# Changing a nanobody against a DUF5318 domain-containing protein

The target is a DUF5318 domain-containing protein: MSGDFSRSGNTSELASIDYLLAKKSLLREYKAGQIAKHELCDAHPDLIRAAKSIGMPSGELCEVCGSGDIVHVSYAFGPKLPSHGRCISGSDELARLRATVSQFTCYVVEVCPECHWNHLVRQF

The starting nanobody, numbered sequentially rather than by an antibody scheme: QVQLVESGGGLVQAGGSLRLSCVVSGSYDRIAFMGWYRQAPGKQRELVAAIIFFEAIYYVDSVKGRFTISKDNAKKTVYLQMNSLKPEDTADYFCNLRPGLDEDDEVWGQGTQVTVSS

The two are predicted to dock like this:
Amino acid sequence: MSGDFSRSGNTSELASIDYLLAKKSLLREYKAGQIAKHELCDAHPDLIRAAKSIGMPSGELCEVCGSGDIVHVSYAFGPKLPSHGRCISGSDELARLRATVSQFTCYVVEVCPECHWNHLVRQF
Amino acid sequence: QVQLVESGGGLVQAGGSLRLSCVVSGSYDRIAFMGWYRQAPGKQRELVAAIIFFEAIYYVDSVKGRFTISKDNAKKTVYLQMNSLKPEDTADYFCNLRPGLDEDDEVWGQGTQVTVSS
Repeated sequence: MSGDFSRSGNTSELASIDYLLAKKSLLREYKAGQIAKHELCDAHPDLIRAAKSIGMPSGELCEVCGSGDIVHVSYAFGPKLPSHGRCISGSDELARLRATVSQFTCYVVEVCPECHWNHLVRQF
Repeated sequence: QVQLVESGGGLVQAGGSLRLSCVVSGSYDRIAFMGWYRQAPGKQRELVAAIIFFEAIYYVDSVKGRFTISKDNAKKTVYLQMNSLKPEDTADYFCNLRPGLDEDDEVWGQGTQVTVSS
């Protein structure tokens, strides 16, 4: 599994995928002038809305625009979840999902609310 | 108005392969979610595979490594390549498209039947 950093012996941690290397590779191409800003800053309007209303601060500045504060938004998808996926508003909701739903994948997405950069961070 | 037409279902032997197609017609601007659901007799519809607007691809665990979702934007078509088919994959397969995740404007196709014989 590419991008899996968790090797602590917890089975759920072993199944996770981390996207840091993919992100660094993409940003390297951008900084070299091989990808245009508008190709990276293409977040869907609903993702931008979610980022602004329930985005969790990451403490990082956007590497594309240099000024936006990156936030994280999480989405859960699974065979028994709602057909449009479930946007997770905090750690309490995630804990309830883990307790009540036997199968789902959680996607953590970083978003710049200013320039609309977006990229996967991890999934588990 | 957007319409979805599925094709590619049929009868296949266990271990065989099928490719489902979903042709998207009509005018749309942004798509948040394109996915395949299935419904076996007597069961609730379940999400099988999806392409999500932040470049993620979802698969339900039972099909990982066997099914591949893809899209062709020029043909406005979403595919589900189904390999190593098992009798438990027998279901009606439905294409679903959503312009936004937080709006109730999703579109469903009429479905295509897949039957996997042992």

All structures here are computed, and each outcome comes from comparing predicted interfaces, not from measurement.

Step 1. Changing the binder's Arg98 to Ile, in CDR3, gives a design predicted to bind far worse than the start, our first template. The arginine lies against target His84 and hydrogen-bonds to the backbone of Ser83. An isoleucine side chain cannot make that bond, a plausible cause, though the variant has no reliable placement to inspect.

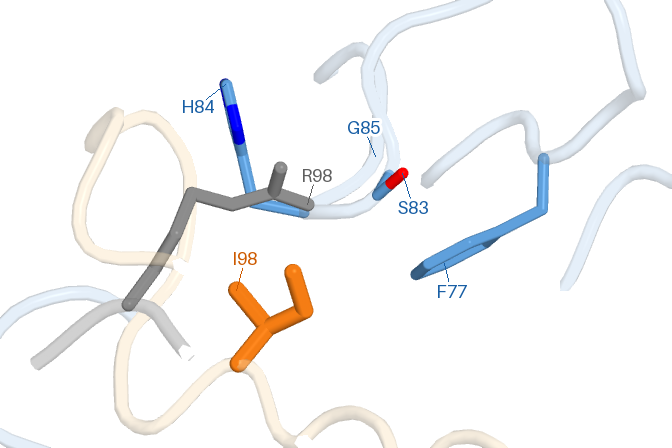
Binder Arg98 to Ile near target Phe77, Ser83 and His84, with the old side chain gray, the new one orange and the target's residues blue. In every panel, a dashed line is a polar contact in that particular model; the discussion ignores those that don't recur across predictions.

Step 2. With Leu101 to Gln, in CDR3, the nanobody is predicted to bind worse. Leucine rests on target Tyr75, Phe77 and His84 while its backbone bonds to Asp46; glutamine only grazes Asp46. These rings probably suit a hydrocarbon neighbour better than a polar amide.

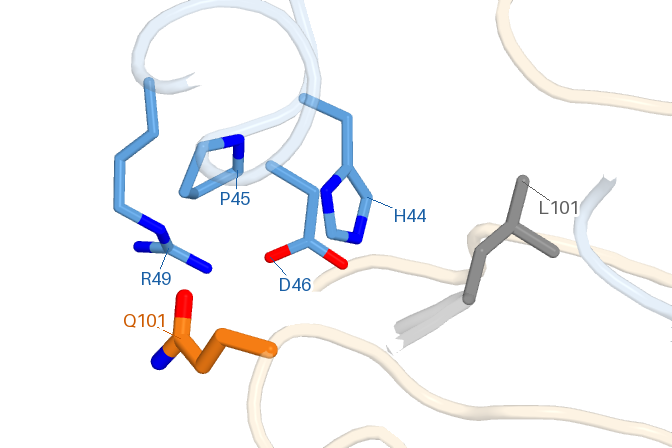
Leu101 to Gln near target His44, Asp46 and Arg49, with the old binder overlaid on the new pose.

Step 3. Phe54 to Ser in CDR2 and Pro99 to Leu in CDR3 together make predicted binding far worse. In the template, Phe54 covers target Tyr75, Tyr107, Val109 and Leu120, and the backbone of Pro99 bonds to target His44. No dependable complex emerges, and neither change can be blamed alone.

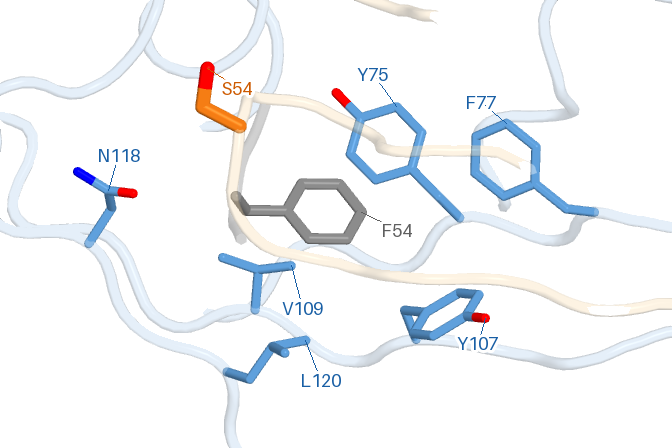
Phe54 to Ser, superimposed on the earlier pose, near target Tyr75, Tyr107, Val109 and Leu120.

Step 4. The pair Ala32 to Thr in CDR1 and Ile57 to Leu in CDR2 is predicted to bind far worse. Ala32 touches target His44, and Ile57 bonds through its backbone to target Tyr107. Threonine might crowd the histidine, or leucine might disturb that backbone, but the variant's position is too uncertain to tell.

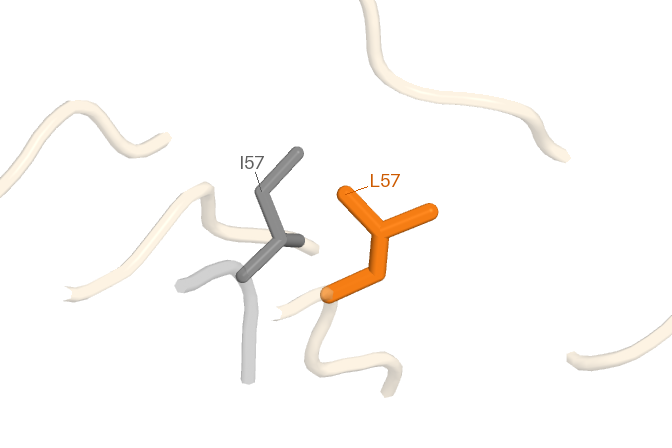
Ile57 to Leu, with no target residue near enough to draw.

Step 5. Predicted binding is worse after Tyr58 to Asn, in CDR2. The tyrosine spreads over target Phe77, Gly78 and Thr105, whereas asparagine hydrogen-bonds to target Tyr107. The nanobody shifts, and its Ala32 leaves target His44. The new bond apparently cannot replace a broad aromatic surface.

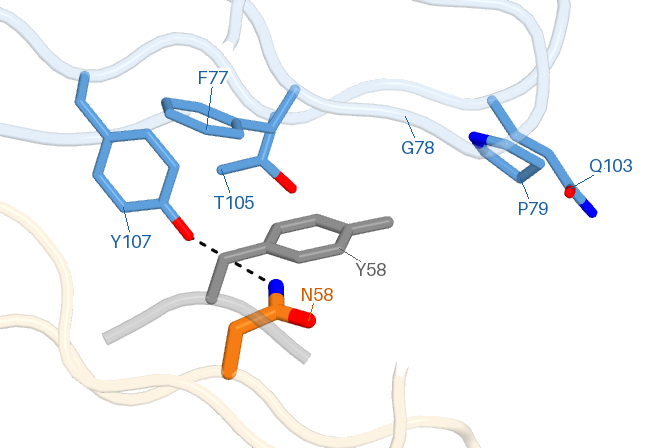
Tyr58 to Asn beside target Phe77, Gly78, Thr105 and Tyr107.

Step 6. A nanobody carrying Phe54 to Ile is predicted to bind far worse. The ring that met target Tyr75, Tyr107, Val109 and Leu120 is gone, and no convincing arrangement is found. Isoleucine is also hydrophobic, so the trouble may be its shape, which branches right beside the backbone.

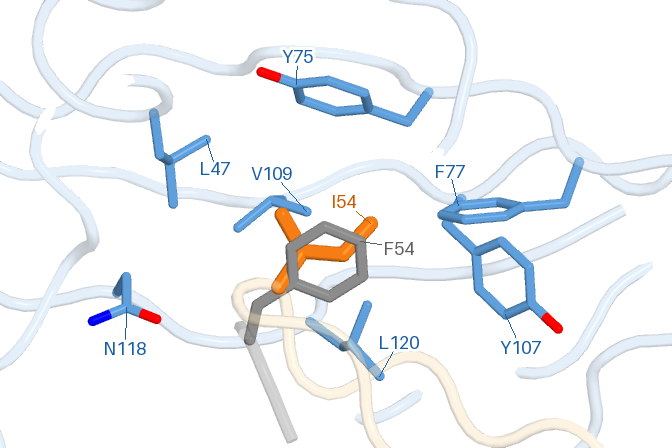
Phe54 to Ile among target Tyr75, Tyr107, Val109 and Leu120.

Step 7. With Gly100 to Ser, in CDR3, the design is predicted to bind better. Glycine only brushes target His44 and Asp46, while serine hydrogen-bonds to Asp46. A small hydroxyl group is a natural partner for a carboxylate, which likely explains the gain. This design becomes the template.

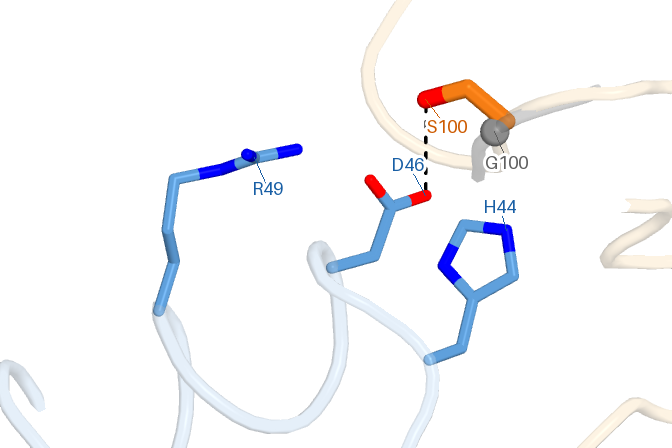
Gly100 to Ser next to target His44, Asp46 and Arg49.

Step 8. Arg30 to Lys in CDR1 and Ile52 to Leu in CDR2 leave predicted binding about the same. Lysine, also long and positive, keeps the bond to the backbone of target Asp42 and the contact with His44. Leucine stays on target Phe77 and adds Tyr107. The binder's Ser100 loses its bond, perhaps offsetting that addition, and neither change is kept.

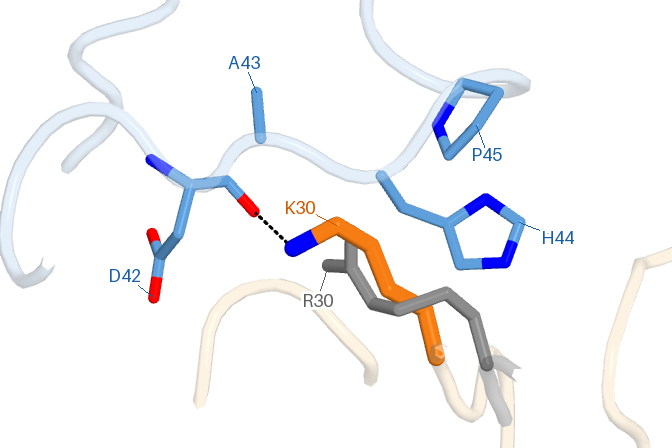
Arg30 to Lys alongside target Asp42, Ala43, His44 and Pro45.

Step 9. Combining Phe33 to Ile in CDR1 with Ala56 to Ser in CDR2 yields a design predicted to bind far worse. Phe33 leans on target Phe77, and Ala56 on target Tyr107 and Leu120. Losing a ring or placing a hydroxyl on a greasy surface could each hurt, but there is no trustworthy complex to check.

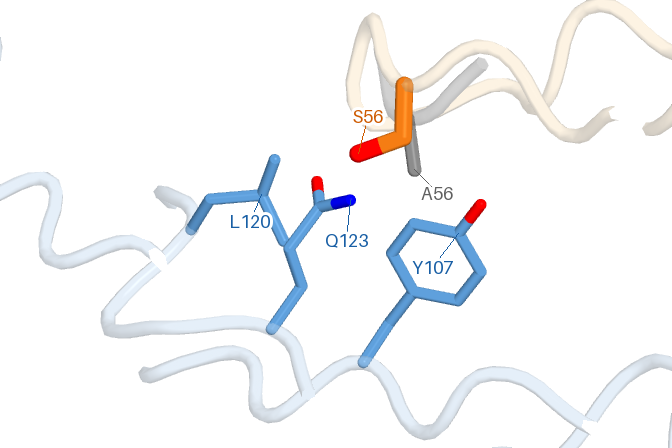
Ala56 to Ser near target Tyr107, Leu120 and Gln123.

Step 10. After Tyr58 to Glu, the nanobody is predicted to bind far worse. Glutamate touches and hydrogen-bonds to target Tyr107, abandoning Phe77, Gly78 and Thr105. The binder moves, and its Arg30 and Ala32 both lose target His44. As with asparagine, the missing ring seems to matter, and a charge may add to the cost.

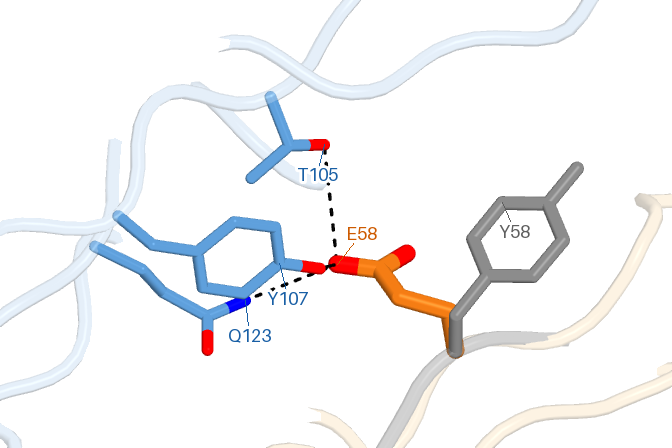
Tyr58 to Glu near target Thr105, Tyr107 and Gln123, with the old binder overlaid on the new pose.

Step 11. Arg30 to Lys with Phe54 to Ser makes little difference to predicted binding. Lysine again holds target Asp42 and His44. Serine gives up the ring's hydrophobic contacts, but the binder's Glu55 now reaches target His119 and Leu120, which may compensate. The template stays.

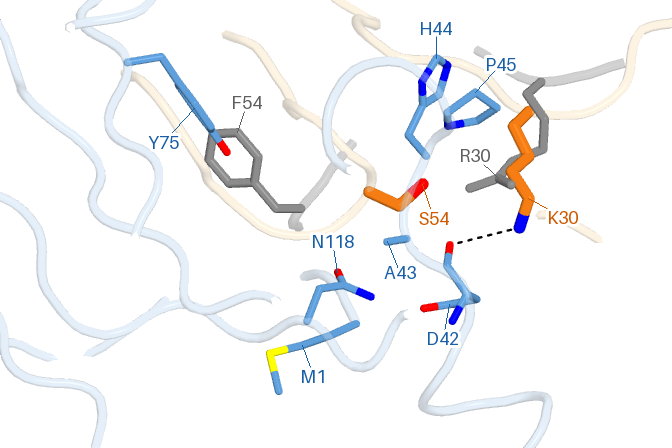
Arg30 to Lys and Phe54 to Ser, with target Met1, Asp42, His44, Tyr75 and Asn118.

Step 12. On its own, Pro99 to Leu gives a design predicted to bind about as well as the template. Both residues bond to target His44 through the backbone, so the side chain appears to matter little here. The change is not carried forward.

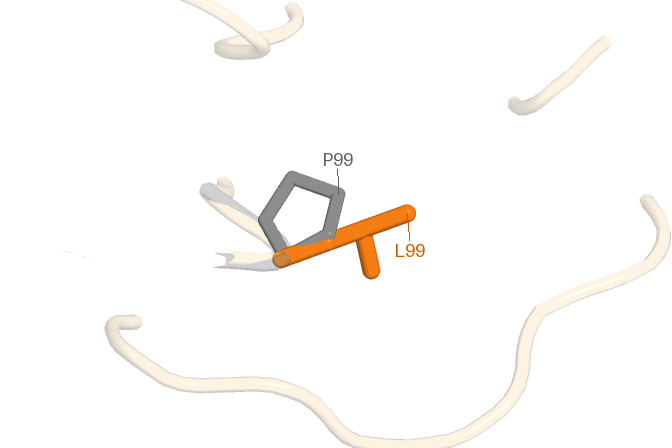
Pro99 to Leu, with no target residue within drawing range.

Step 13. Arg98 to Ile together with Pro99 to Ala makes predicted binding far worse. Ile98 still touches target His84, and Ala99 keeps the backbone bond to target His44. However, the binder shifts, its Ser100 losing target Asp46 and its Leu101 losing target Tyr75. Steps 1 and 12 cast suspicion on Ile98, although Ala99 is not tested alone.

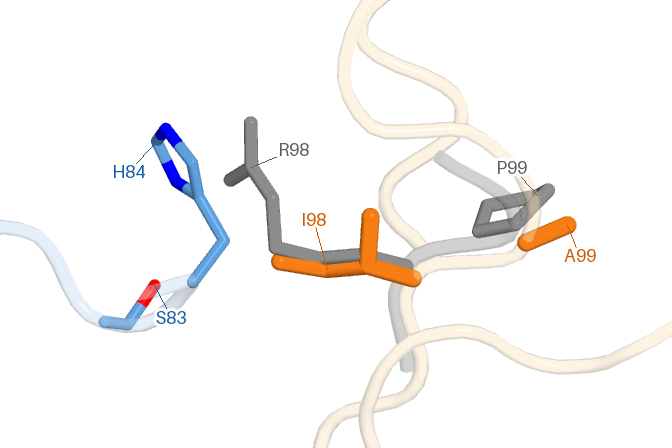
Arg98 to Ile and Pro99 to Ala, with target Ser83 and His84.

Step 14. Phe54 to Ser alone leaves predicted binding essentially unchanged and is not kept. Serine makes no lasting contact, while the binder's Glu55 again engages target His119 and the backbone of Leu120. Both changes from step 3 are thus tolerated singly. Their joint failure could reflect the combination or the older template with Gly100; the contacts do not say which.

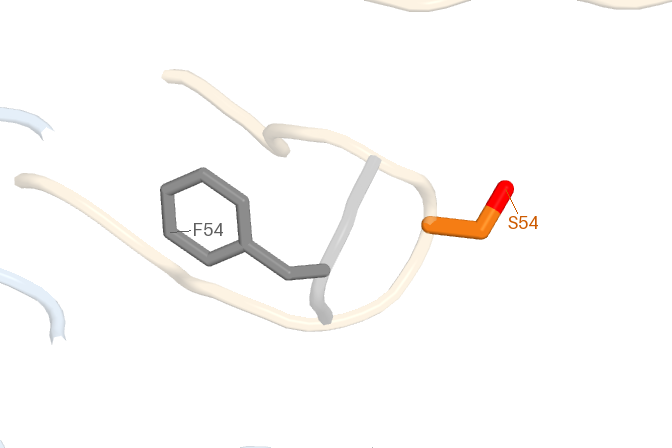
Phe54 to Ser, with the old binder overlaid on the new pose and no target residue close enough to show.

Step 15. Changing Glu55 to Leu, in CDR2, produces a design predicted to bind better. Glutamate hardly reaches target Leu120 in the template, whereas leucine settles on target Val109. The binder's Phe54 withdraws from target Tyr75, Tyr107 and Val109, and its Asp61 gains a bond to target Gln103. A nonpolar side chain probably suits this patch better than a charge. Leu55 joins the template.

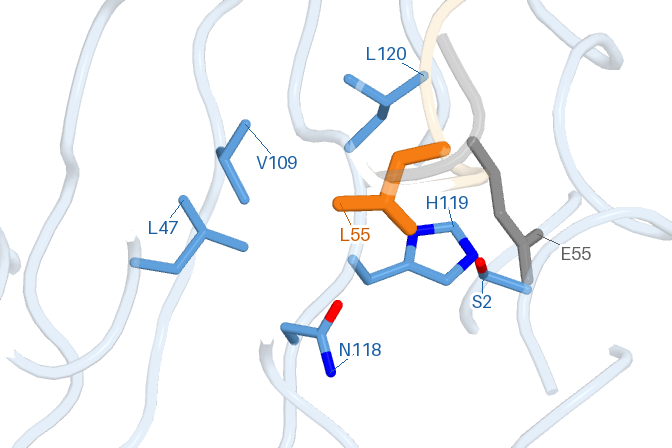
Glu55 to Leu near target Val109, Asn118, His119 and Leu120.

Step 16. With Phe33 to Tyr and Ala56 to Ile, the nanobody is predicted to bind better. Residue 33 trades target Phe77 for His84. Where alanine met target Tyr107 and Leu120, isoleucine spans Tyr75, Phe77, Tyr107 and Val109, and the binder's Leu55 adds target Asn118 and His119. Fuller hydrophobic cover is a plausible reason, but the credit cannot be divided. Both changes enter the template.

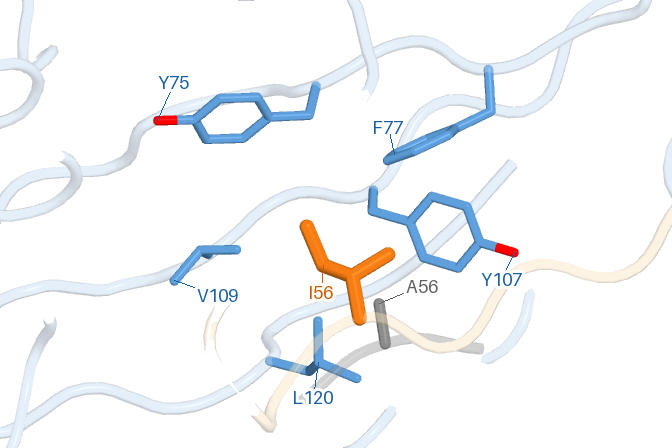
Ala56 to Ile among target Tyr75, Phe77, Tyr107, Val109 and Leu120.

Step 17. Tyr33 to Ile plus Arg98 to His is predicted to bind far worse. Isoleucine keeps the tyrosine's contact with target His84, but the shorter His98 loses the arginine's hydrogen bond to that residue and finds no stable partner. This fits the earlier losses on replacing Arg98, yet Ile33 also appears in step 9, so either may contribute.

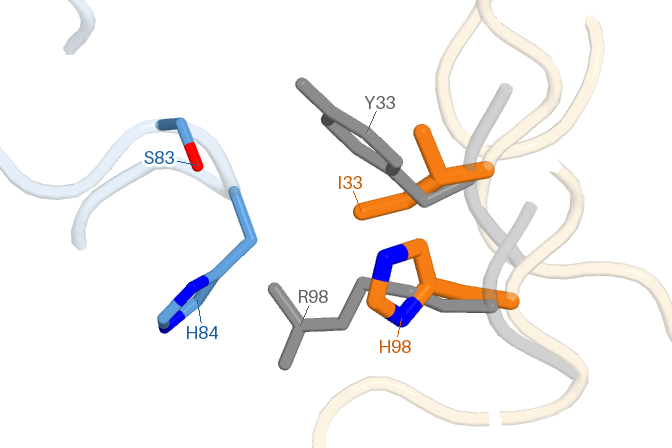
Tyr33 to Ile and Arg98 to His beside target Ser83 and His84.

Step 18. Arg30 to Tyr with Phe53 to Leu, in CDR1 and CDR2, is predicted to bind worse. Tyrosine stays against target His44 and Pro45 but lacks the arginine's bonds to the backbones of Asp42 and Ala43. Leucine retains target His44, Leu47 and Tyr75 but drops Asp46, and the binder's Arg98 loses its bond to target His84. The missing hydrogen bonds may explain the decline, though neither change is isolated.

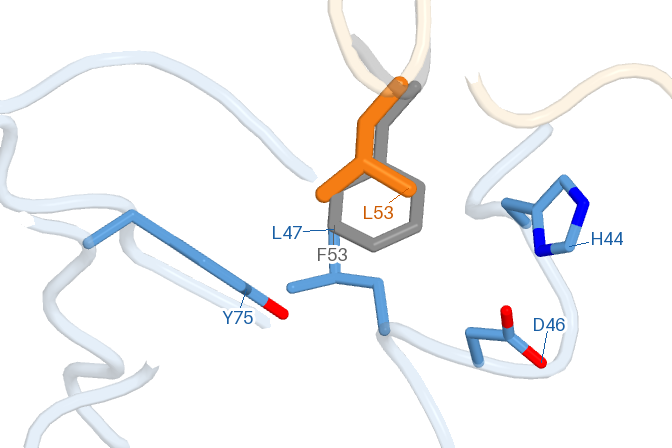
Phe53 to Leu near target His44, Asp46, Leu47 and Tyr75.

The best design is the template from step 16, which carries Phe33 to Tyr, Glu55 to Leu, Ala56 to Ile and Gly100 to Ser. It is predicted to bind far better than the start, with a confidently modelled interface.

Its sequence is: QVQLVESGGGLVQAGGSLRLSCVVSGSYDRIAYMGWYRQAPGKQRELVAAIIFFLIIYYVDSVKGRFTISKDNAKKTVYLQMNSLKPEDTADYFCNLRPSLDEDDEVWGQGTQVTVSS

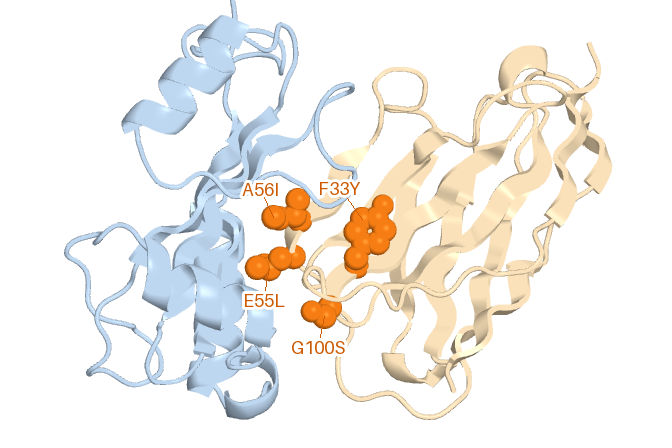
The whole final complex, with the target pale blue, the binder pale orange and the side chains that differ from the start as orange spheres.

The predictions favor a binder that covers the target's Tyr75, Phe77, Tyr107 and Val109 with hydrophobic CDR2 side chains: Ile52, Phe53, Leu55, Ile56 and the ring of Tyr58. Near target Asp42 to Asp46, they favor hydrogen bonds, supplied by arginine or lysine at binder position 30, serine at 100 and the backbone at 99 and 101. Around target His84, they favor the binder's Arg98 and Leu101, along with Tyr33, whose benefit is seen only together with Ile56.

They argue against replacing the binder's Arg98, putting asparagine or glutamate at 58, or putting glutamine at 101. Position 54 calls for care: serine is tolerated in the Ser100 template, where its neighbour can make new contacts, but isoleucine is strongly disfavored in the starting design.